The starting design is a nanobody that lies against a bacterial CsbD-like domain-containing protein, holding its largely helical surface mainly through CDR2.

Target sequence: MNQHQWEGKWDQMKGQLRQTYGDLTDDELESAKGDREELVGRIKEKYGETKETINQKLDEIASKLN

Starting nanobody: QVQLVESGGGMVQPGGSLRLSCAASGFTFSKYGMSWVRRAPGKGPEWVSYIDGFELIKLYADSVKGRFTISRDNAKNTLYLQMNSLKPEDTALYYCAKGKSSPSPELDDWGQGTQVTVSS

Predicted structure:
């Protein structure tokens, strides 16, 4: 794998997440350690959205990144 | 104890398709990025594809982009690789590989591999 390609995608992912969920910090994203359920739980805590809504928005972000 | 068990390999003609699976156990699957790595005869390991634990990032080697699709099912602790439009150059032993505890793609543990043979 190209390490620069991964780093670029990781930065894009963080930017897209914060465009949708502007209150998420880089530290909060990094501390989720790539765990989808941890990320969903943090978003639910901060925004009060349902798990279904959060997963739908995350899937939309994934389609933009890929 | 980390275990990664690949399956789904086999022999196929050029242009064919195969779907590889990797059953994972001994760690919290959803926390880790996962990769497919292949080793062709007489060659060193070549990274093929990566998917992160958020399922937000999917990366492919240029040689397989557009033909292979990585996916995962975190509920079943299973990693997948859909391989389409297979070429003789894709002949290799394919390994499932676990990332380290960070979101980085650096690899930690490997399975024993499943053989894919694309014969003309």
């Amino acid at each position: 794998m190209n390490q620069h390609q991964w780093e670029g995608k990781w930065d894009q992912m963080k930017g897209q997440l914060r465009q949708t969920y502007g209150d998420l910090t880089d530290d909060e994203l990094e501390s989720a350690k790539g765990d989808r359920e941890e990320l969903v739980g943090r978003i639910k805590e901060k925004y009060g959205e349902t798990k279904e809504t959060i997963n739908q928005k995350l899937d939309e972000i994934a389609s933009k990144l890929n | 104890q980390v275990q990664l068990v690949e399956s789904g390999g086999g022999m196929v003609q050029p242009g064919g398709s195969l779907r590889l699976s990797c059953a994972a156990s001994g760690f919290t699957f959803s926390k880790y990025g996962m990769s497919w790595v292949r080793r062709a005869p007489g060659k060193g390991p070549e990274w093929v594809s990566y998917i992160d634990g958020f399922e937000l990032i999917k990366l492919y080697a240029d040689s397989v982009k557009g033909r292979f699709t990585i996916s995962r099912d975190n509920a079943k602790n299973t990693l997948y690789l859909q391989m389409n439009s297979l070429k003789p150059e894709d002949t290799a032993l394919y390994y499932c590989a676990k990332g380290k505890s960070s979101p980085s793609p650096e690899l930690d543990d490997w399975g024993q591999g499943t053989q894919v043979t694309v014969s003309s």

Residues are numbered sequentially along each chain, without an antibody numbering scheme. In CDR2, Phe54 sits between the target's Trp10 and Met13 and its loop around Gly34, while Leu56 meets a patch of aliphatic helix residues. The binder's Tyr50, Ile57 and Leu59 cover the target's N-terminal stretch, joined by framework Trp47 and by Pro103 and Pro105 of CDR3. All structures and effects described here are computed, and none has been confirmed by experiment. Each design is built on the best one so far, called the reference, and compared with it.

The first design carries P103M, replacing a CDR3 proline that rests on the target's Trp6 and Trp10. The change is predicted to be harmless but brings no gain, so the reference stands. Methionine keeps only the Trp10 contact, and the binder's Leu56 loses touch with target Leu17, which suggests some tolerance in both places.

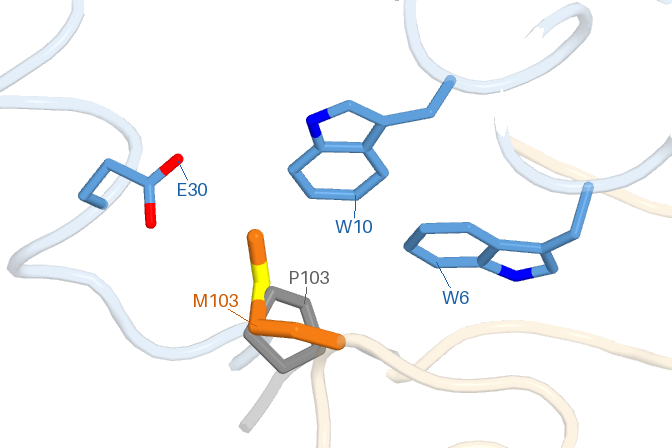
P103M beside target Trp6, Trp10 and Glu30, with the old side chain in gray, the new one in orange and target residues in blue. Here and below, any dashes link polar atoms that lie close in one sampled model; the discussion ignores those that don't recur across predictions.

L56V and L59Y come together in CDR2. Leu56 lies against the target's Met13, Leu17, Leu58 and Ala62 and makes a backbone hydrogen bond to Asn66, while Leu59 covers target Met1, Trp6 and Lys9. The pair is expected to reduce affinity and is dropped. The binder can no longer be placed reliably, and either replacement could be responsible.

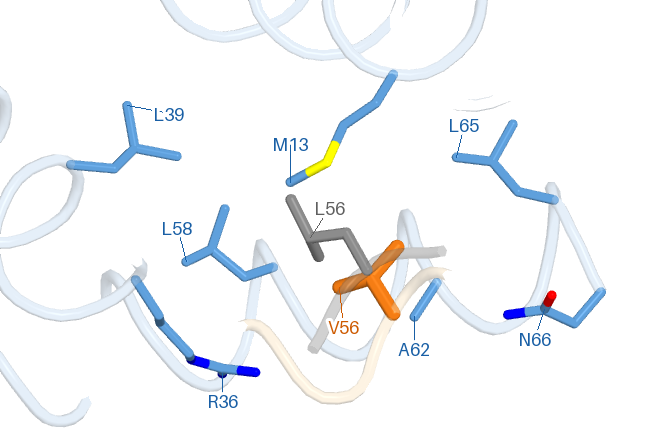
L56V among target residues including Met13, Leu58 and Ala62.

In CDR1, K31R replaces a lysine that leans on Asp35 in the target's loop. This design comes out ahead in the prediction and becomes the reference. Arginine keeps the Asp35 contact, although it also lies near the like charge of target Lys33. Its broad guanidinium group may suit the aspartate better, but no new bond accounts for the gain.

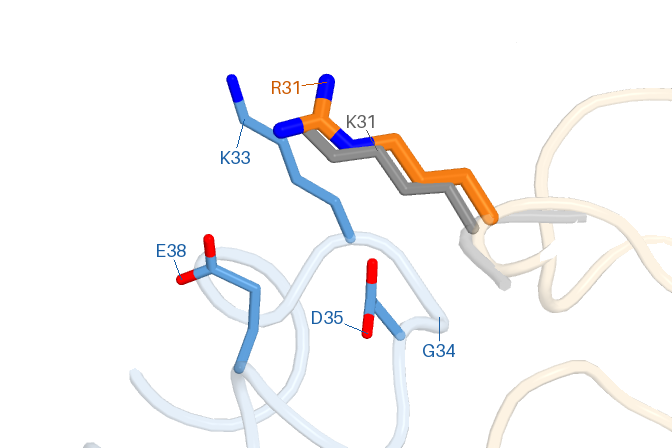
K31R near target Lys33, Gly34, Asp35 and Glu38.

L56F puts an aromatic ring in place of the leucine facing the target's Met13, Leu58 and Ala62. The result is a large predicted loss, and leucine stays. No dependable binding arrangement emerges. Since both side chains are hydrophobic, the likely difficulty is shape: a broad, rigid ring may not fit where a forked aliphatic chain does.

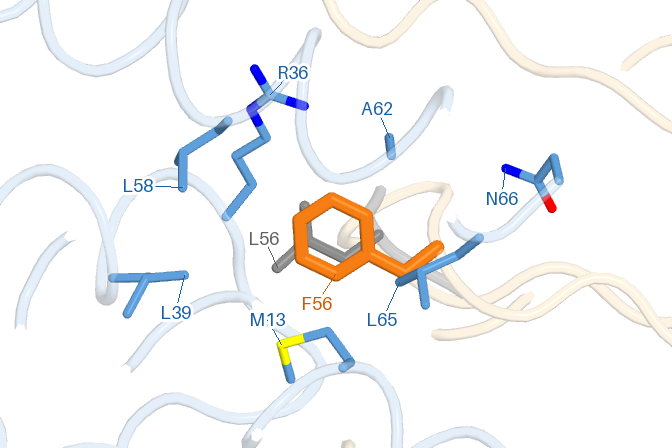
L56F with target Met13, Leu39, Leu58, Ala62 and their neighbours.

Y50S removes a CDR2 ring that contacts the target's Met1 and Trp6 and hydrogen-bonds to the latter. Predicted affinity is about the same, and the reference keeps its tyrosine. Serine still touches Trp6 but gives up Met1 and the hydrogen bond, so these interactions appear dispensable in this background.

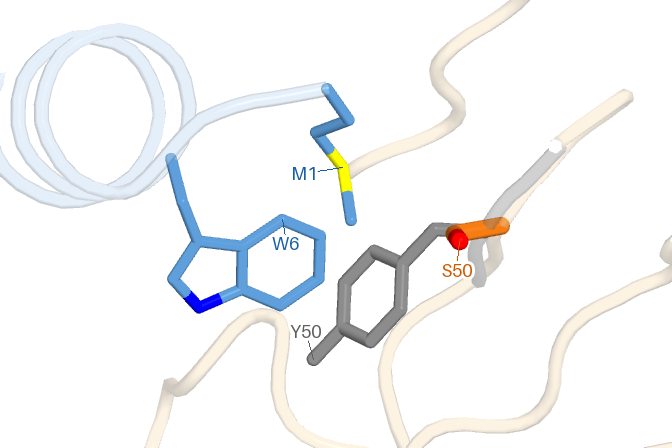
Y50S opposite target Met1 and Trp6.

The next design combines E55S and K58Y in CDR2. Glu55 only grazes the target's Arg36 and Ala62, while Lys58 rests against the target's terminal Asn66 and forms a backbone hydrogen bond with it. Together the replacements are neutral in the prediction, and neither is kept. Both new residues repeat the old contacts, as is plausible for a glancing touch and a bond made by the main chain.

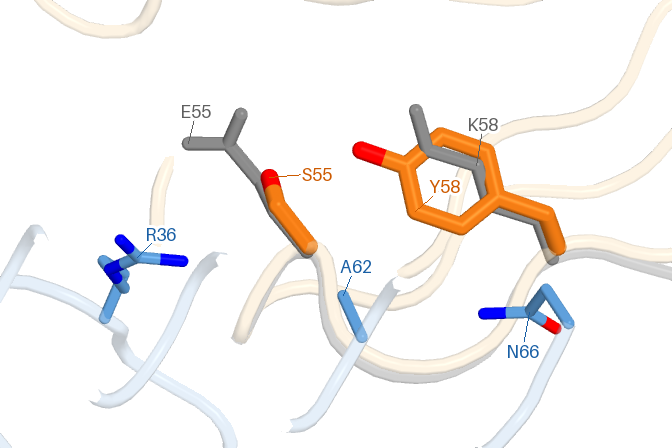
E55S and K58Y with target Arg36, Ala62 and Asn66.

K58L changes the same lysine beside target Asn66, now paired with P103Q at the proline over target Trp6 and Trp10. The combination is expected to enhance affinity, and both replacements join Arg31 in the reference. Leucine preserves the packing and backbone bond at Asn66, and glutamine touches both tryptophans. With the partners unchanged, the contacts do not explain the gain, and it cannot be assigned to either replacement alone.

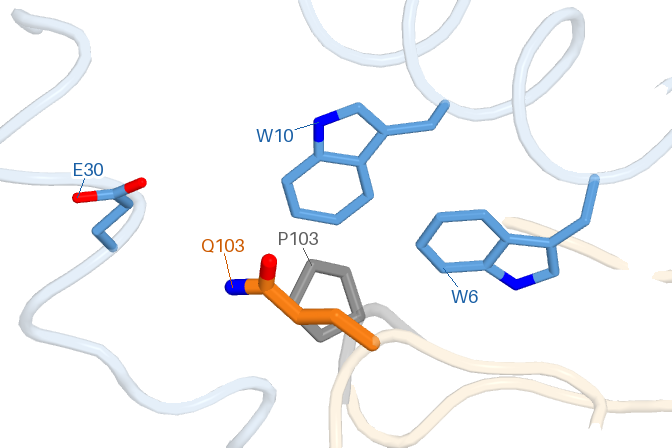
P103Q alongside target Trp6, Trp10 and Glu30.

E55D shortens by one methylene the acidic side chain that brushes the target's Arg36 and Ala62. The design falls far behind in the prediction and is set aside. Aspartate makes the same faint contacts, which leaves the loss unexplained. Because serine was tolerated here alongside K58Y, shortness alone is an unlikely cause; a charge held close to the backbone might disturb the CDR2 loop.

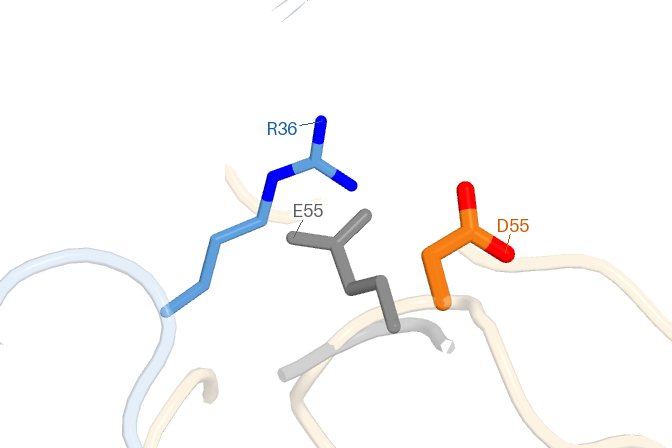
E55D next to target Arg36.

I57V trims a carbon from the CDR2 residue lying on the target's Lys9, Trp10 and Met13. This is a predicted gain, and Val57 is carried forward. Valine retains those partners, while the binder's Asp52 now reaches target Trp10 and its Ser102 reaches target Gly34. The smaller side chain may let the surrounding surfaces settle closer together.

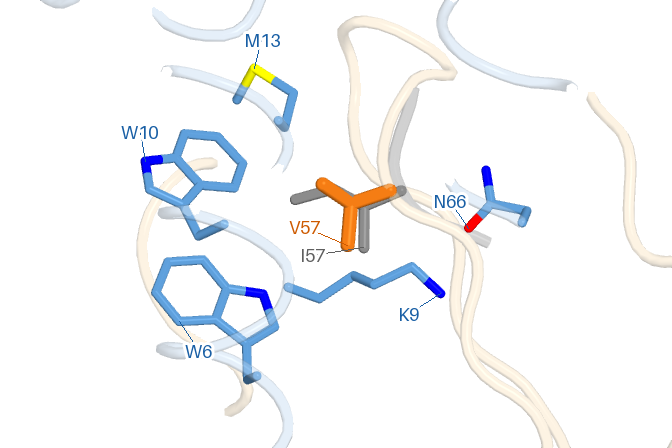
I57V facing target residues including Lys9, Trp10 and Met13.

F54Y adds a hydroxyl to the ring lodged among the target's Trp10, Met13, Ala32, Gly34, Asp35 and Leu39, at a position whose backbone bonds to Gly34 and Arg36. The prediction is essentially unchanged, so Phe54 remains. Tyrosine keeps those bonds and adds hydrogen bonds to the target's main chain at Leu29 and Gly34, but loses Met13. The new bonds may only repay the lost packing and the cost of taking a hydroxyl out of water.

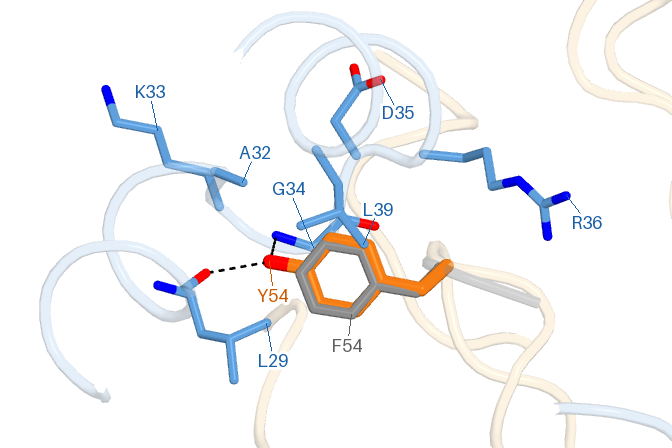
F54Y amid target Leu29, Leu39 and the stretch from Ala32 to Arg36.

G53D gives a side chain to the CDR2 glycine whose backbone hydrogen-bonds to that of target Arg36. It is predicted to be very harmful and is not retained. The complex has no trustworthy geometry from which to read contacts. Glycine probably permits a close approach of the two main chains, or a loop conformation, that aspartate cannot match.

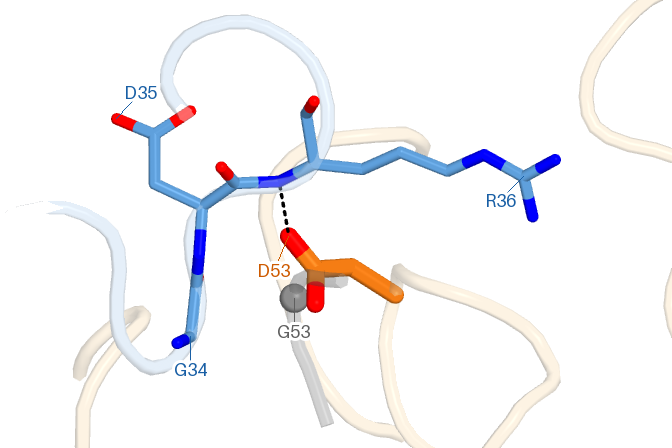
G53D by target Gly34, Asp35 and Arg36.

L56Y returns to the leucine that, in the current reference, touches the target's Met13, Leu58 and Ala62 and bonds through its backbone to Asn66. Affinity is expected to drop sharply, and the reference holds. The binder's placement becomes uncertain. As with phenylalanine, the ring may be too bulky, and its hydroxyl would face mostly nonpolar neighbours.

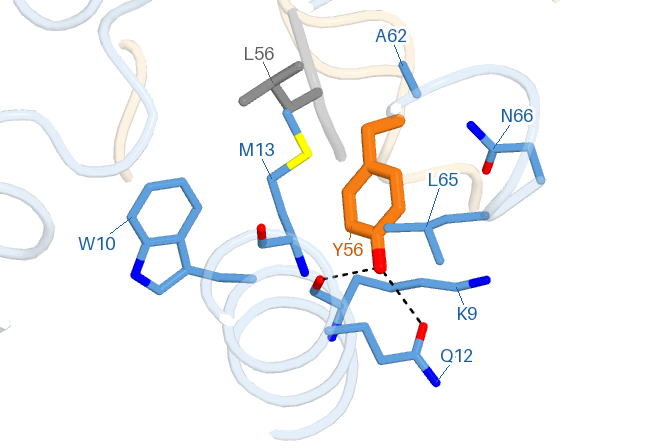
L56Y near target residues including Met13, Ala62, Leu65 and Asn66.

S30H and L56K alter, respectively, a CDR1 serine that hydrogen-bonds to target Asp35 and the leucine on the aliphatic patch. This design comes out far behind in the prediction and is discarded. It yields no convincing bound structure. Burying a lysine charge among hydrophobic groups is a plausible cause, though the histidine's share cannot be separated.

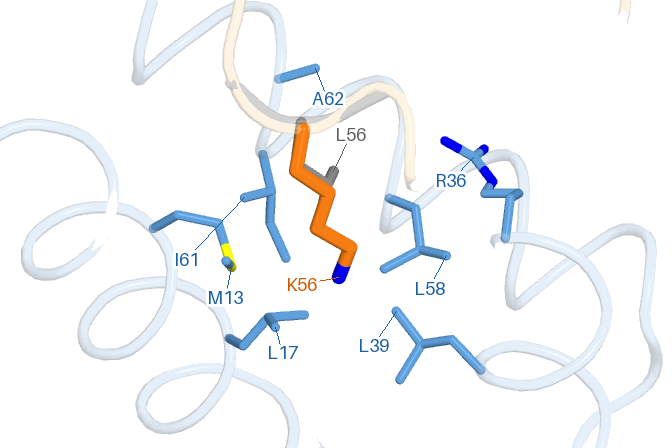
L56K laid onto the reference pose, among target residues including Met13, Leu17, Leu58 and Ala62.

L56T places a small, β-branched, polar residue where leucine meets the target's Met13, Leu58 and Ala62. A large predicted loss follows, and Leu56 is retained. The binding mode is unresolved, but threonine probably lacks the reach and nonpolar surface to fill the site. With both larger and smaller residues disfavored, the patch appears to select for size and shape as well as hydrophobicity.

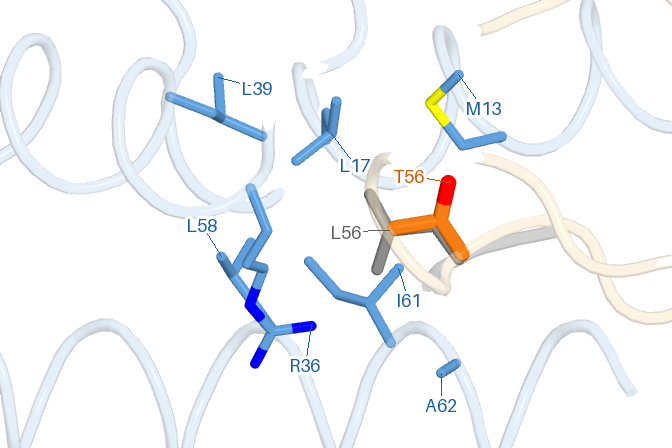
L56T superimposed on the reference pose, with target Met13, Leu17, Leu58, Ala62 and nearby residues.

Y50S is now made in a reference that has acquired Val57, Leu58 and Gln103, with the tyrosine still touching target Met1 and hydrogen-bonding to Trp6. Here it is expected to reduce affinity, so Tyr50 stays. Serine again keeps only the packing against Trp6, which the binder's Asp52 now touches too. The earlier neutral result suggests that the tyrosine's value depends on how the rest of the interface sits.

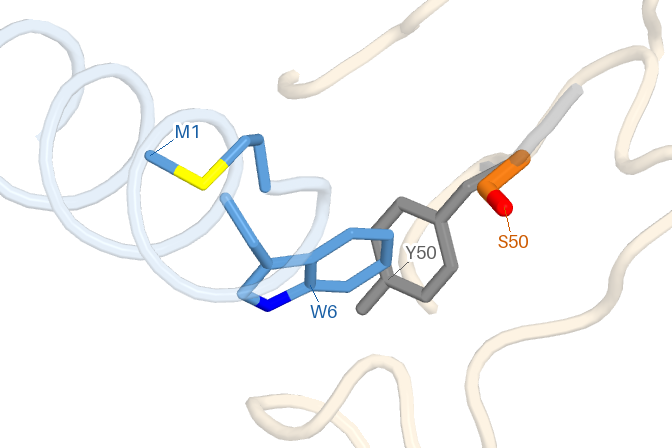
Y50S in this background, with target Met1 and Trp6.

D52T and L58I introduce β-branched residues into CDR2, where Asp52 contacts target Trp10 and the binder's Leu58 packs and bonds with target Asn66. The prediction puts this pair far behind the reference, and neither is adopted. No reliable arrangement is found. Position 58 has accommodated lysine, tyrosine and leucine, which casts suspicion on Thr52, although branching at 58 could also matter.

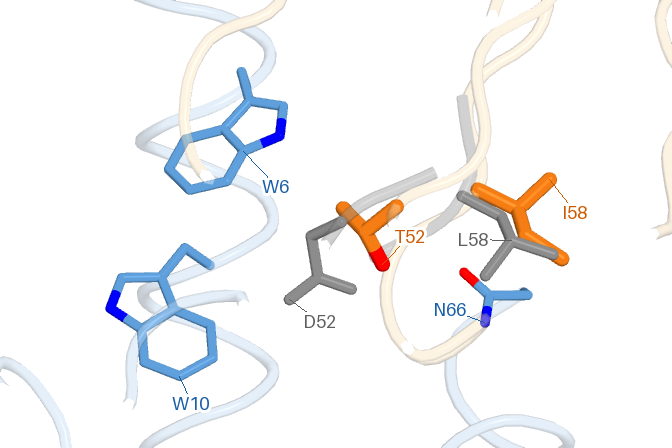
D52T and L58I with target Trp6, Trp10 and Asn66.

D52L changes only the aspartate beside target Trp10. It is predicted to be strongly harmful, and Asp52 is kept. The binder's position is too uncertain to assign contacts. Leucine might seem a natural partner for a tryptophan, but aspartates often brace turns through local hydrogen bonds, and such a role could explain the results with both leucine and threonine.

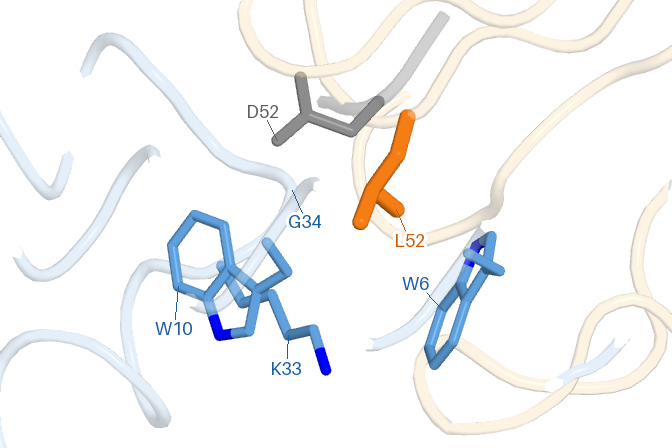
D52L near target Trp6, Trp10, Lys33 and Gly34.

G53Y and P105V replace the glycine paired with the backbone of target Arg36 and a CDR3 proline resting on target Met1, Gln3 and Trp6. The design is expected to reduce affinity greatly and is not taken forward. It gives no well-defined complex. Crowding at position 53 would agree with G53D, but the effect of losing the proline is not isolated.

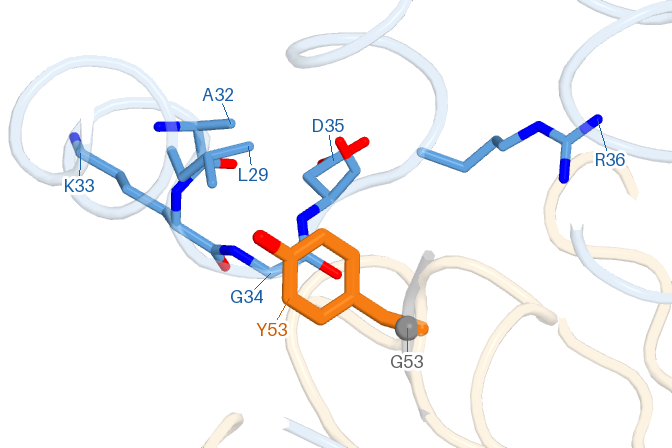
G53Y laid onto the reference pose, beside target Leu29 and Ala32 through Arg36.

The best design of the series carries K31R, I57V, K58L and P103Q. It comes out far ahead of the start in the prediction, and its interface is modelled with confidence.

Its sequence is: QVQLVESGGGMVQPGGSLRLSCAASGFTFSRYGMSWVRRAPGKGPEWVSYIDGFELVLLYADSVKGRFTISRDNAKNTLYLQMNSLKPEDTALYYCAKGKSSQSPELDDWGQGTQVTVSS

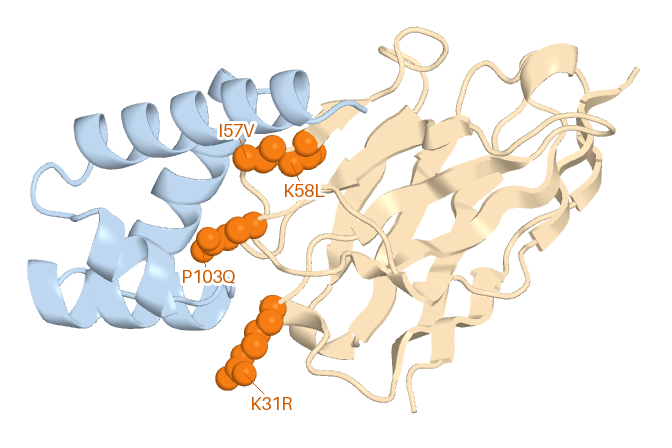
The whole final complex, with the target in pale blue, the binder in pale orange and side chains that differ from the start as orange spheres.

For this target, the predictions favor a closely fitted CDR2. They call for leucine at 56 against the target's Met13, Leu58 and Ala62, and accept phenylalanine or tyrosine at 54 between target Trp10 and the Gly34 loop. In the binder they also favor aspartate at 52, glycine at 53 where the backbones meet, glutamate over aspartate at 55, and valine over isoleucine at 57. Around this core, the binder's Trp47, Tyr50, Leu59 and Pro105 cover the target's N-terminal residues, and its Ser30 and Arg31 meet target Asp35.

Binder positions 58 and 103 allow more variety, with leucine and glutamine preferred as a pair, although Gln103 is not among the final design's clear contacts. What the predictions most clearly disfavor is an aromatic or polar residue at 56, an added side chain at 53, leucine at 52 and aspartate at 55. Even a hydrophobic replacement beside a hydrophobic surface can lower predicted affinity, probably because the loop must keep its shape to fit.